Biochemist: How does a small helical binder grip a surface that mixes arginines, acidic side chains and aromatic rings? The target is a GNAT family acetyltransferase from Vibrionaceae.

Target sequence: MIRKAVVSDHSNLVRLFILENQHNAQLAPDIVCETEDVLTLEELEQILADNNQYLVVKEIDGVAVGALLGSITKTPQRRWSQARLYAYLEELIVCPASRGKGIARELVDSFVHWAQSHDAFSVDLHVWSNNDSAMGFYRSYGFSEKQYLMTYAKENSELKL

Starting minibinder: MENLILSEAKEEYDRLADEFEAGDKSKYKEIRKRVKELKERFYERSYRGPRGGTAFDFYQLASLFLKLVEEAM

Predicted starting complex, target first:
């Protein structure tokens, strides 16, 4: 069952977010620090109170086995940028024991429906270029690449960024 | 520690954009300074916990904005 998160989900959400943080730290150790400080109760309360944020869990037998956090972002027309109303998929987590059961697709379907109901023109996300499983999933879902962050680095380099 | 939450940073971005579009060139030096500060804060926020992806989007917007302010000076 996919349902809106509630405050009492906090400990289960922290466990899921720690898993995601650990994975991201393995993918980008030069940028992402491993931490257990991934979601404070105050942050959860702020997310749940914000109508422009979407936080849902996949619950199986009373246990949250997956979660999605996303939001709506609106930017006005400027001389340098178009007016935009887009949904952003911030976090998508399925615990390892529950993978391969279509849970990620169910969560994304739920978010796309929510985004459509808020008149979003697109659903955007970022993914690490070396995350082959996520890249494969999003492409198969229907996402396409929009931009690249390119890096030039020398091993044992005198250059610091 | 800077305590500006992401929504407050986005509001400051909009205020500075409104000031720039008003066209008072006497304010451009201060606007440039403030936009540079916001750009850095969006970048730093891009890697810190939930909602970092939208912070990165605003880092890119602030980068484009800064370029236009500098070209107008």
């Amino acid at each position: 069952m996919i349902r809106k998160a509630v405050v009492s989900d906090h400990s289960n959400l922290v466990r899921l977010f720690i898993l995601e943080n650990q994975h991201n730290a393995q993918l980008a150790p030069d940028i992402v620090c491993e931490t257990e400080d991934v979601l404070t109760l105050e942050e959860l309360e702020q997310i749940l109170a914000d109508n422009n944020q979407y936080l849902v869990v996949k619950e199986i037998d009373g246990v949250a086995v997956g979660a999605l956090l996303g939001s709506i972002t609106k930017t006005p027309q400027r001389r340098w940028s178009q007016a935009r109303l887009y949904a952003y998929l911030e976090e998508l987590i399925v615990c390892p024991a529950s993978r391969g059961k279509g849970i990620a697709r169910e969560l994304v379907d739920s978010f796309v429906h929510w985004a459509q109901s808020h008149d979003a023109f697109s659903v955007d996300l970022h993914v690490w270029s070396n995350n082959d499983s996520a890249m494969g999933f999003y492409r198969s879902y229907g996402f396409s690449e929009k931009q690249y962050l390119m890096t030039y680095a020398k091993e044992n380099s005198e250059l610091k960024l | 520690m800077e305590n500006l939450i992401l929504s407050e940073a986005k509001e400051e971005y909009d205020r500075l954009a409104d000031e720039f579009e008003a066209g008072d060139k006497s304010k451009y030096k201060e606007i440039r300074k403030r936009v540079k500060e916001l750009k850095e804060r969006f970048y730093e926020r891009s890697y810190r916990g939930p909602r970092g992806g939208t912070a990165f989007d605003f880092y890119q917007l602030a980068s484009l904005f800064l370029k236009l302010v500098e070209e107008a000076m």

Structural biologist: It has to complement those charges while covering nonpolar surface. All structures and binding changes here are computed, not measured.

Biochemist: What happens with Y47->L + L61->T in the binder?

Structural biologist: Predicted affinity decreases. Y47 originally rests against target I31 and W128, while L61 only grazes the target. Losing the aromatic ring may matter, but the candidate has no reliable pose to inspect.

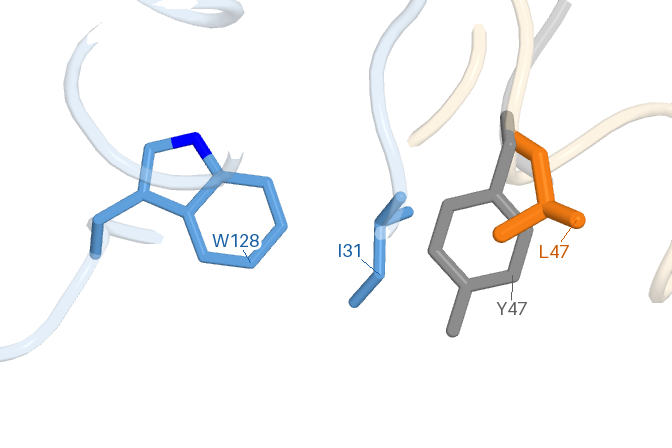
Binder Y47->L beside target I31 and W128, with the old side chain gray, the new one orange and target residues blue. These views use one predicted model apiece and draw its polar contacts as dashes; the text follows the consensus of the predictions, so the two can differ.

Biochemist: And D18->P + L68->P?

Structural biologist: Computed binding is about unchanged, so the start remains the running best. Position 68 still touches target W80, but binder positions 18 and 21 lose their salt bridges to target R78, and backbone hydrogen bonds to target E90 thin out. New packing by binder P50 and R51 may compensate, although proline usually strains helices.

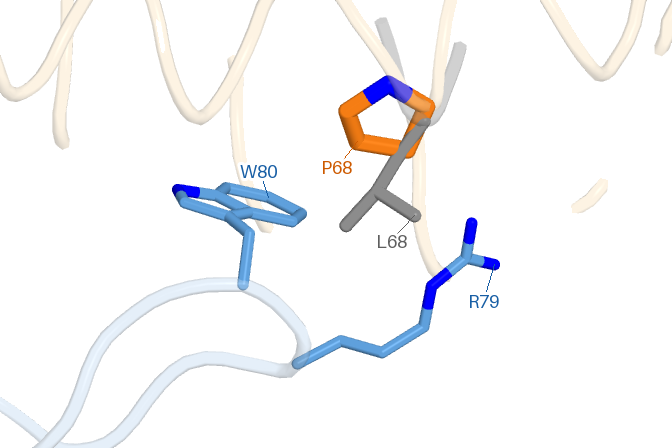
Binder L68->P beside target R79 and W80.

Biochemist: What about Y13->F + Y47->I + F58->L?

Structural biologist: This candidate comes out behind in the prediction, with no dependable pose. It removes the Y13 hydroxyl, where there was a hydrogen bond to target W80, and the rings that met target I31, W128 and T73. Any of these losses could contribute.

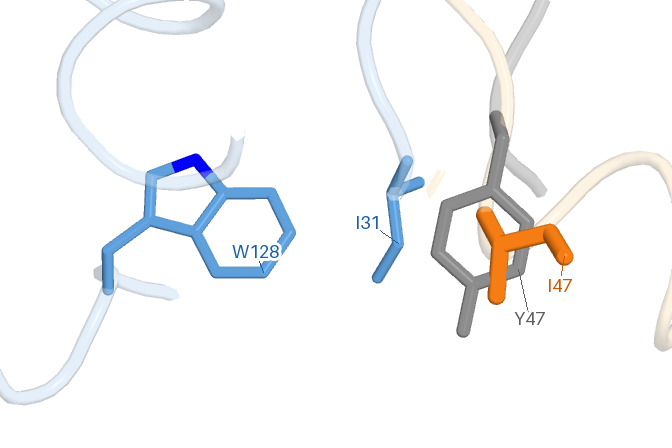
Binder Y47->I beside target I31 and W128.

Biochemist: How does D14->N + L64->I fare?

Structural biologist: Predicted affinity holds about level, and neither is kept. N14 replaces the salt bridge to target R78 with hydrogen bonds, and I64 still lies against target W80, so both plausibly do similar jobs.

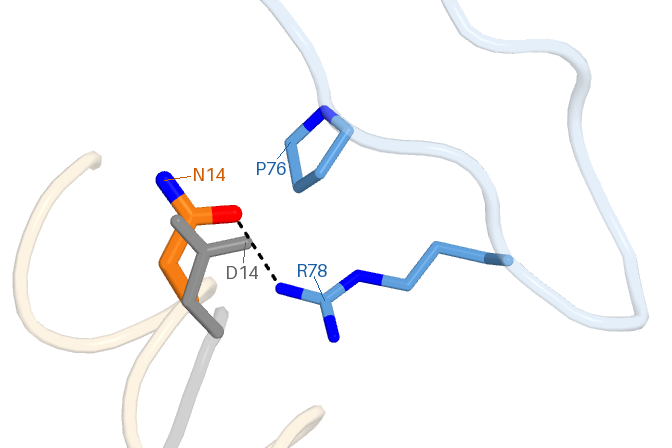
Binder D14->N beside target P76 and R78.

Biochemist: And K10->G + D18->H + L64->Q?

Structural biologist: The modelled interaction gets weaker, and the pose is uncertain. The candidate gives up an acid facing target R78 and makes a contact with target W80 polar. K10 hardly reaches the target, but glycine there could loosen the helix.

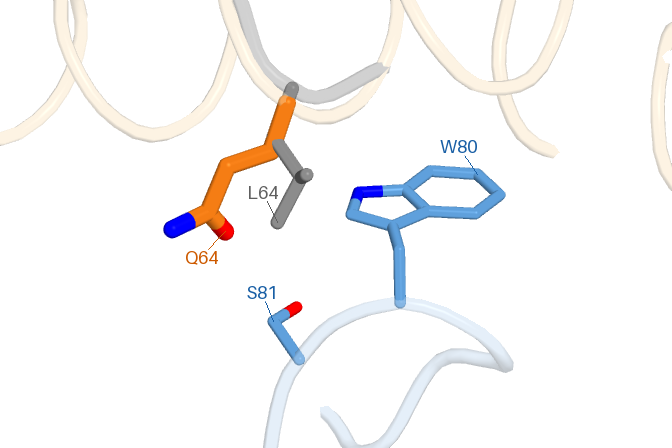
Binder L64->Q beside target W80 and S81.

Biochemist: What does E21->K + F56->V do?

Structural biologist: Computed binding goes down sharply, leaving no trustworthy pose. E21 normally pairs with target R78, hydrogen-bonds to the target's R79 backbone and touches its W80. Lysine may be repelled there, though losing the F56 ring from target H126 could also hurt.

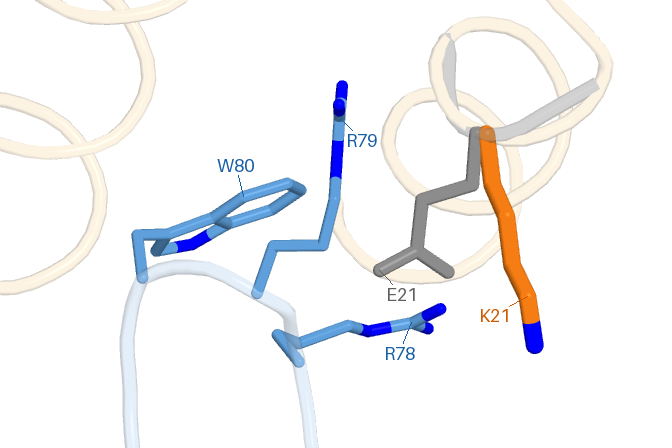
Binder E21->K, laid onto the earlier design's pose, beside target R78, R79 and W80.

Biochemist: And D14->E + P50->L?

Structural biologist: The pair is predicted to improve binding and becomes the running best. Where P50 barely reached the target, L50 nestles against its F17, L39, L69 and E91. E14 keeps the bridge to target R78 and adds contact with target P76. Better nonpolar packing may outweigh the backbone hydrogen bonds lost at target E90, but neither substitution is isolated.

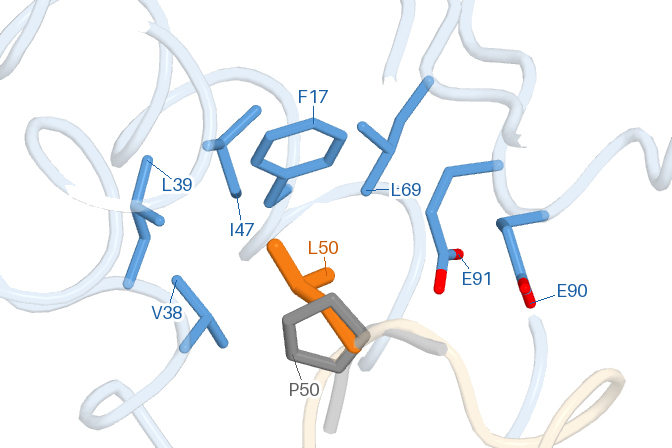
Binder P50->L among target residues including F17, L39, L69 and E91.

Biochemist: From there, what about E14->R + E21->K?

Structural biologist: Predicted affinity decreases greatly. No reliable pose emerges, but both acids that paired with target R78 become positive, so repulsion is a reasonable inference.

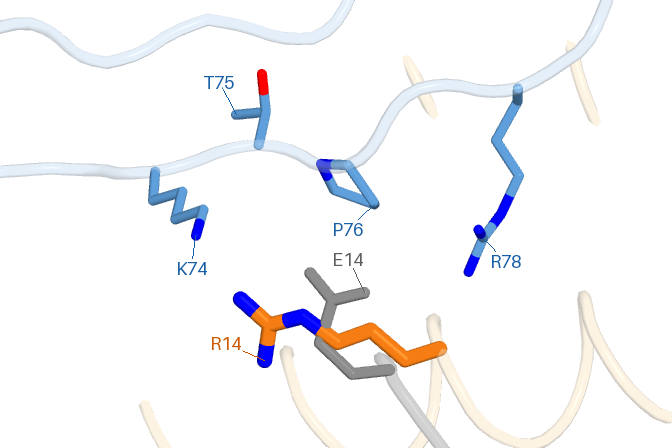
Binder E14->R beside target K74, T75, P76 and R78.

Biochemist: How about R51->N + F65->A + L68->E?

Structural biologist: The modelled interaction gets stronger, and all three carry forward. N51 turns packing against target Q53 into a hydrogen bond, E68 gains a salt bridge to target R79, and both A65 and E68 touch target W80. Binder G52 also regains its backbone bond to target E90. The credit belongs to the set.

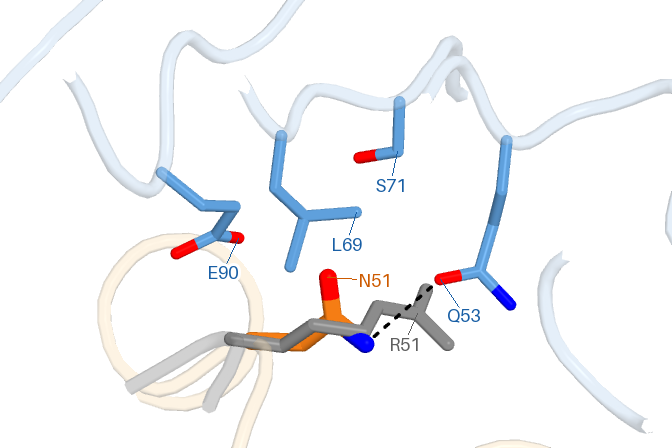
Binder R51->N beside target Q53, L69, S71 and E90.

Biochemist: And N3->R + A65->F?

Structural biologist: Computed binding goes up, making this the running best. N3 only skimmed the target, whereas R3 forms salt bridges with its D37 and E43 and hydrogen-bonds to the D37 backbone. F65 restores a ring against target W80. Either could help.

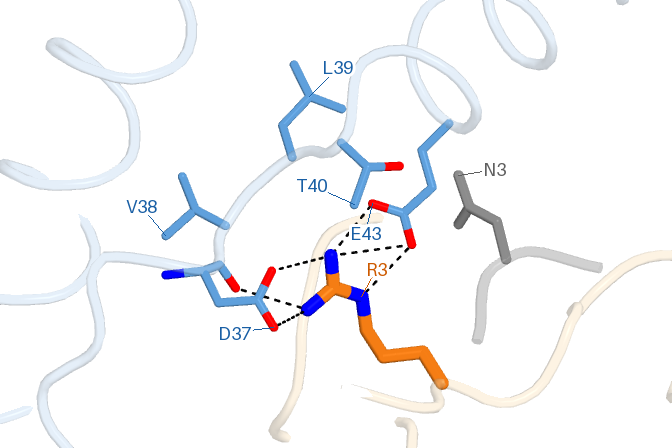
Binder N3->R near target D37 and E43, with the old binder laid onto the new pose.

Biochemist: What comes of R3->Y + N51->R + D57->I?

Structural biologist: They are predicted to impair binding. Y3 loses the salt bridges to target D37 and E43, while R51 and I57 offer only packing in place of hydrogen bonds to target Q53 and Y86. Packing seems a poor exchange for those polar contacts collectively.

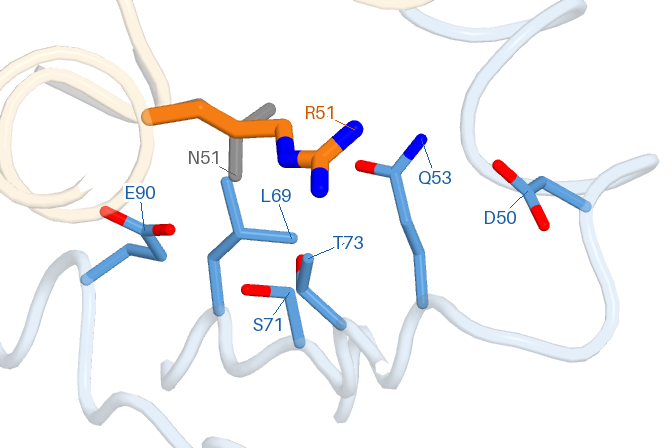
Binder N51->R near target Q53 and E90.

Biochemist: And K10->L + G52->Y?

Structural biologist: That candidate falls far behind in the prediction. L10 stays marginal, while Y52 meets target W128 but loses the backbone bond to target E90. Binder R3 also releases target D37, and E21 the target's R79 backbone, suggesting that the ring shifts the binder.

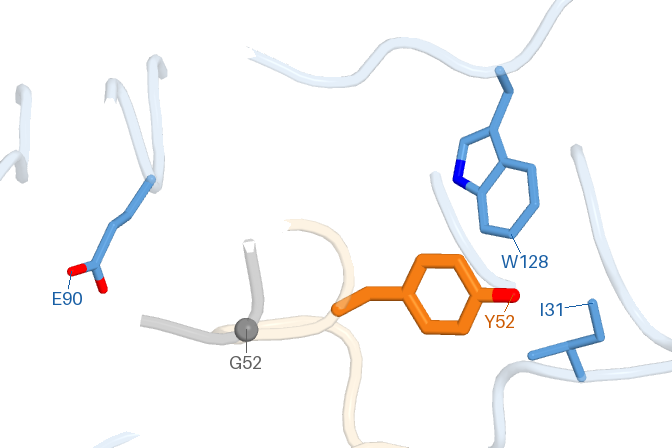
Binder G52->Y beside target I31, E90 and W128.

Biochemist: What about E14->F + G53->F + F65->Y?

Structural biologist: The modelled interaction gets much weaker, with no credible pose. F14 cannot pair with target R78, F53 may crowd the backbone's approach to target E90, and Y65 adds a hydroxyl where F65 met target W80. Their effects cannot be separated.

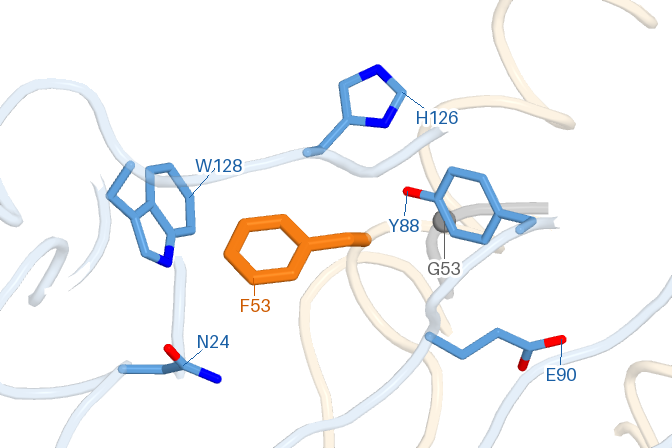
Binder G53->F near target Y88, E90, H126 and W128.

Biochemist: How does Y13->F + Q60->M compare?

Structural biologist: Predicted affinity drops steeply. Hydrogen bonds to target W80 and Q147 vanish, neither replacement keeps a consistent contact, and binder L64 leaves that tryptophan. One or both polar groups may help position the helices.

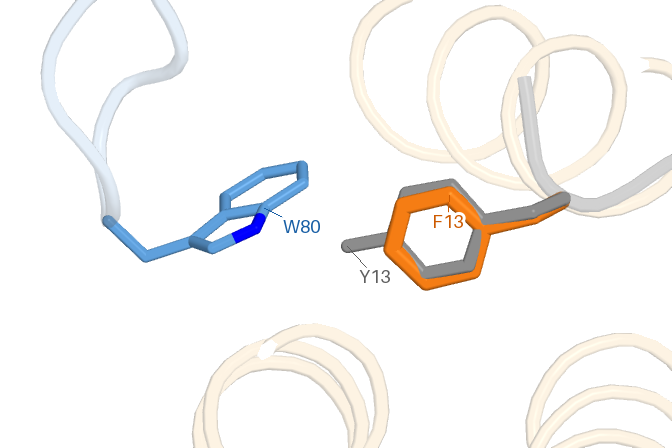
Binder Y13->F beside target W80.

Biochemist: And M1->N + G52->R?

Structural biologist: Computed binding hardly moves, so the running best stands. R52 keeps the backbone bond to target E90 and adds a salt bridge to target E91, so glycine is not obligatory here. Lost packing, including binder M1 on target D37 and binder Y47 on target W128, may offset that gain.

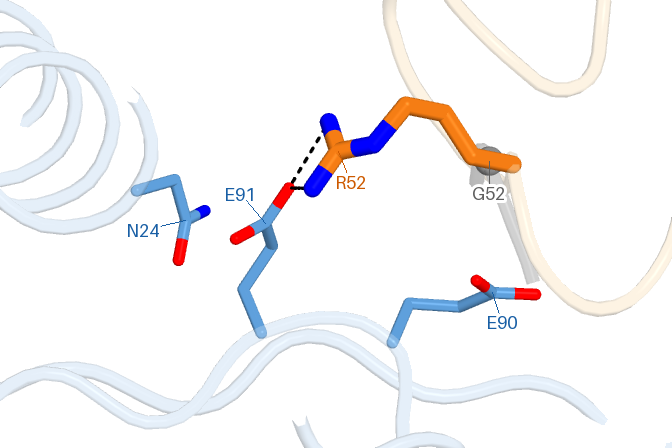
Binder G52->R beside target N24, E90 and E91.

Biochemist: What about E21->Y + F58->T?

Structural biologist: The pair is predicted to impair binding severely, and the pose is unresolved. Tyrosine removes the charge facing target R78, and threonine removes the ring against target T73. Either loss could be responsible.

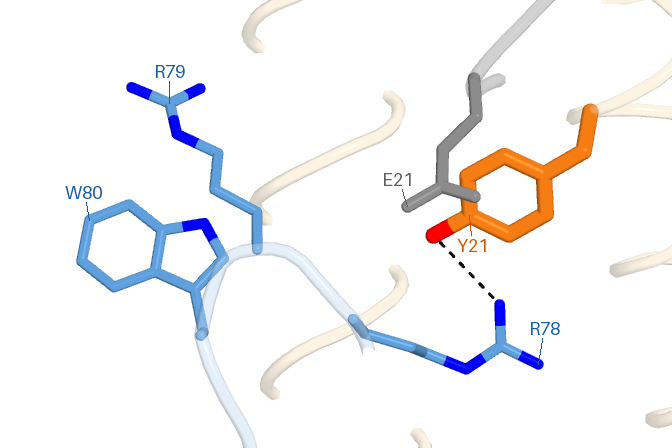
Binder E21->Y beside target R78, R79 and W80.

Biochemist: And R3->G + Y47->R + N51->D?

Structural biologist: Computed binding goes down. G3 loses the bridges to target D37 and E43, while R47 leaves target W128 and merely brushes target I31. D51 loses the hydrogen bond to target Q53 and may be repelled by target E90.

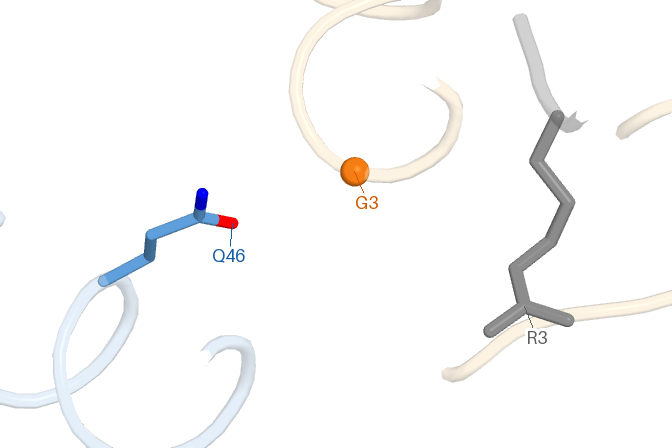
Binder R3->G near target Q46, with the old binder laid onto the new pose.

Biochemist: Which candidate leads overall?

Structural biologist: The one carrying N3->R + D14->E + P50->L + R51->N + L68->E, which is far ahead of the start in the prediction and has a confidently modelled interface.

Its sequence: MERLILSEAKEEYERLADEFEAGDKSKYKEIRKRVKELKERFYERSYRGLNGGTAFDFYQLASLFLKEVEEAM

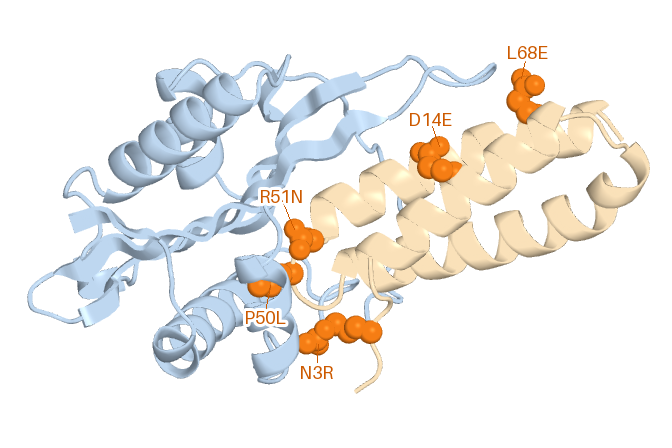
The whole final complex, with the target pale blue, the binder pale orange and side chains that differ from the start as orange spheres.

Biochemist: So what does this target want from a binder?

Structural biologist: The predictions favor acids at binder positions 14 and 21, facing target R78, although asparagine at 14 is tolerated and the bridge from 18 appears dispensable. Around target W80 they favor a hydrogen-bonding Y13 with nonpolar support from A17, F20, L64 and F65. E68 also touches that ring, but its bridge to target R79 is absent from the final model.

Elsewhere they favor R3 toward the target's acidic D37 and E43, aromatic rings at binder positions 47, 56 and 58, leucine at 50 against the hydrophobic patch, and hydrogen-bonding N51, D57 and Q60. The binder's backbone from 52 to 54 sits best within reach of target E90.

They disfavor positive charges facing target R78, aromatic bulk at binder positions 52 or 53, and stripping the polar groups from 13 and 60 together. Because the substitutions come in groups, each single-position preference remains an inference.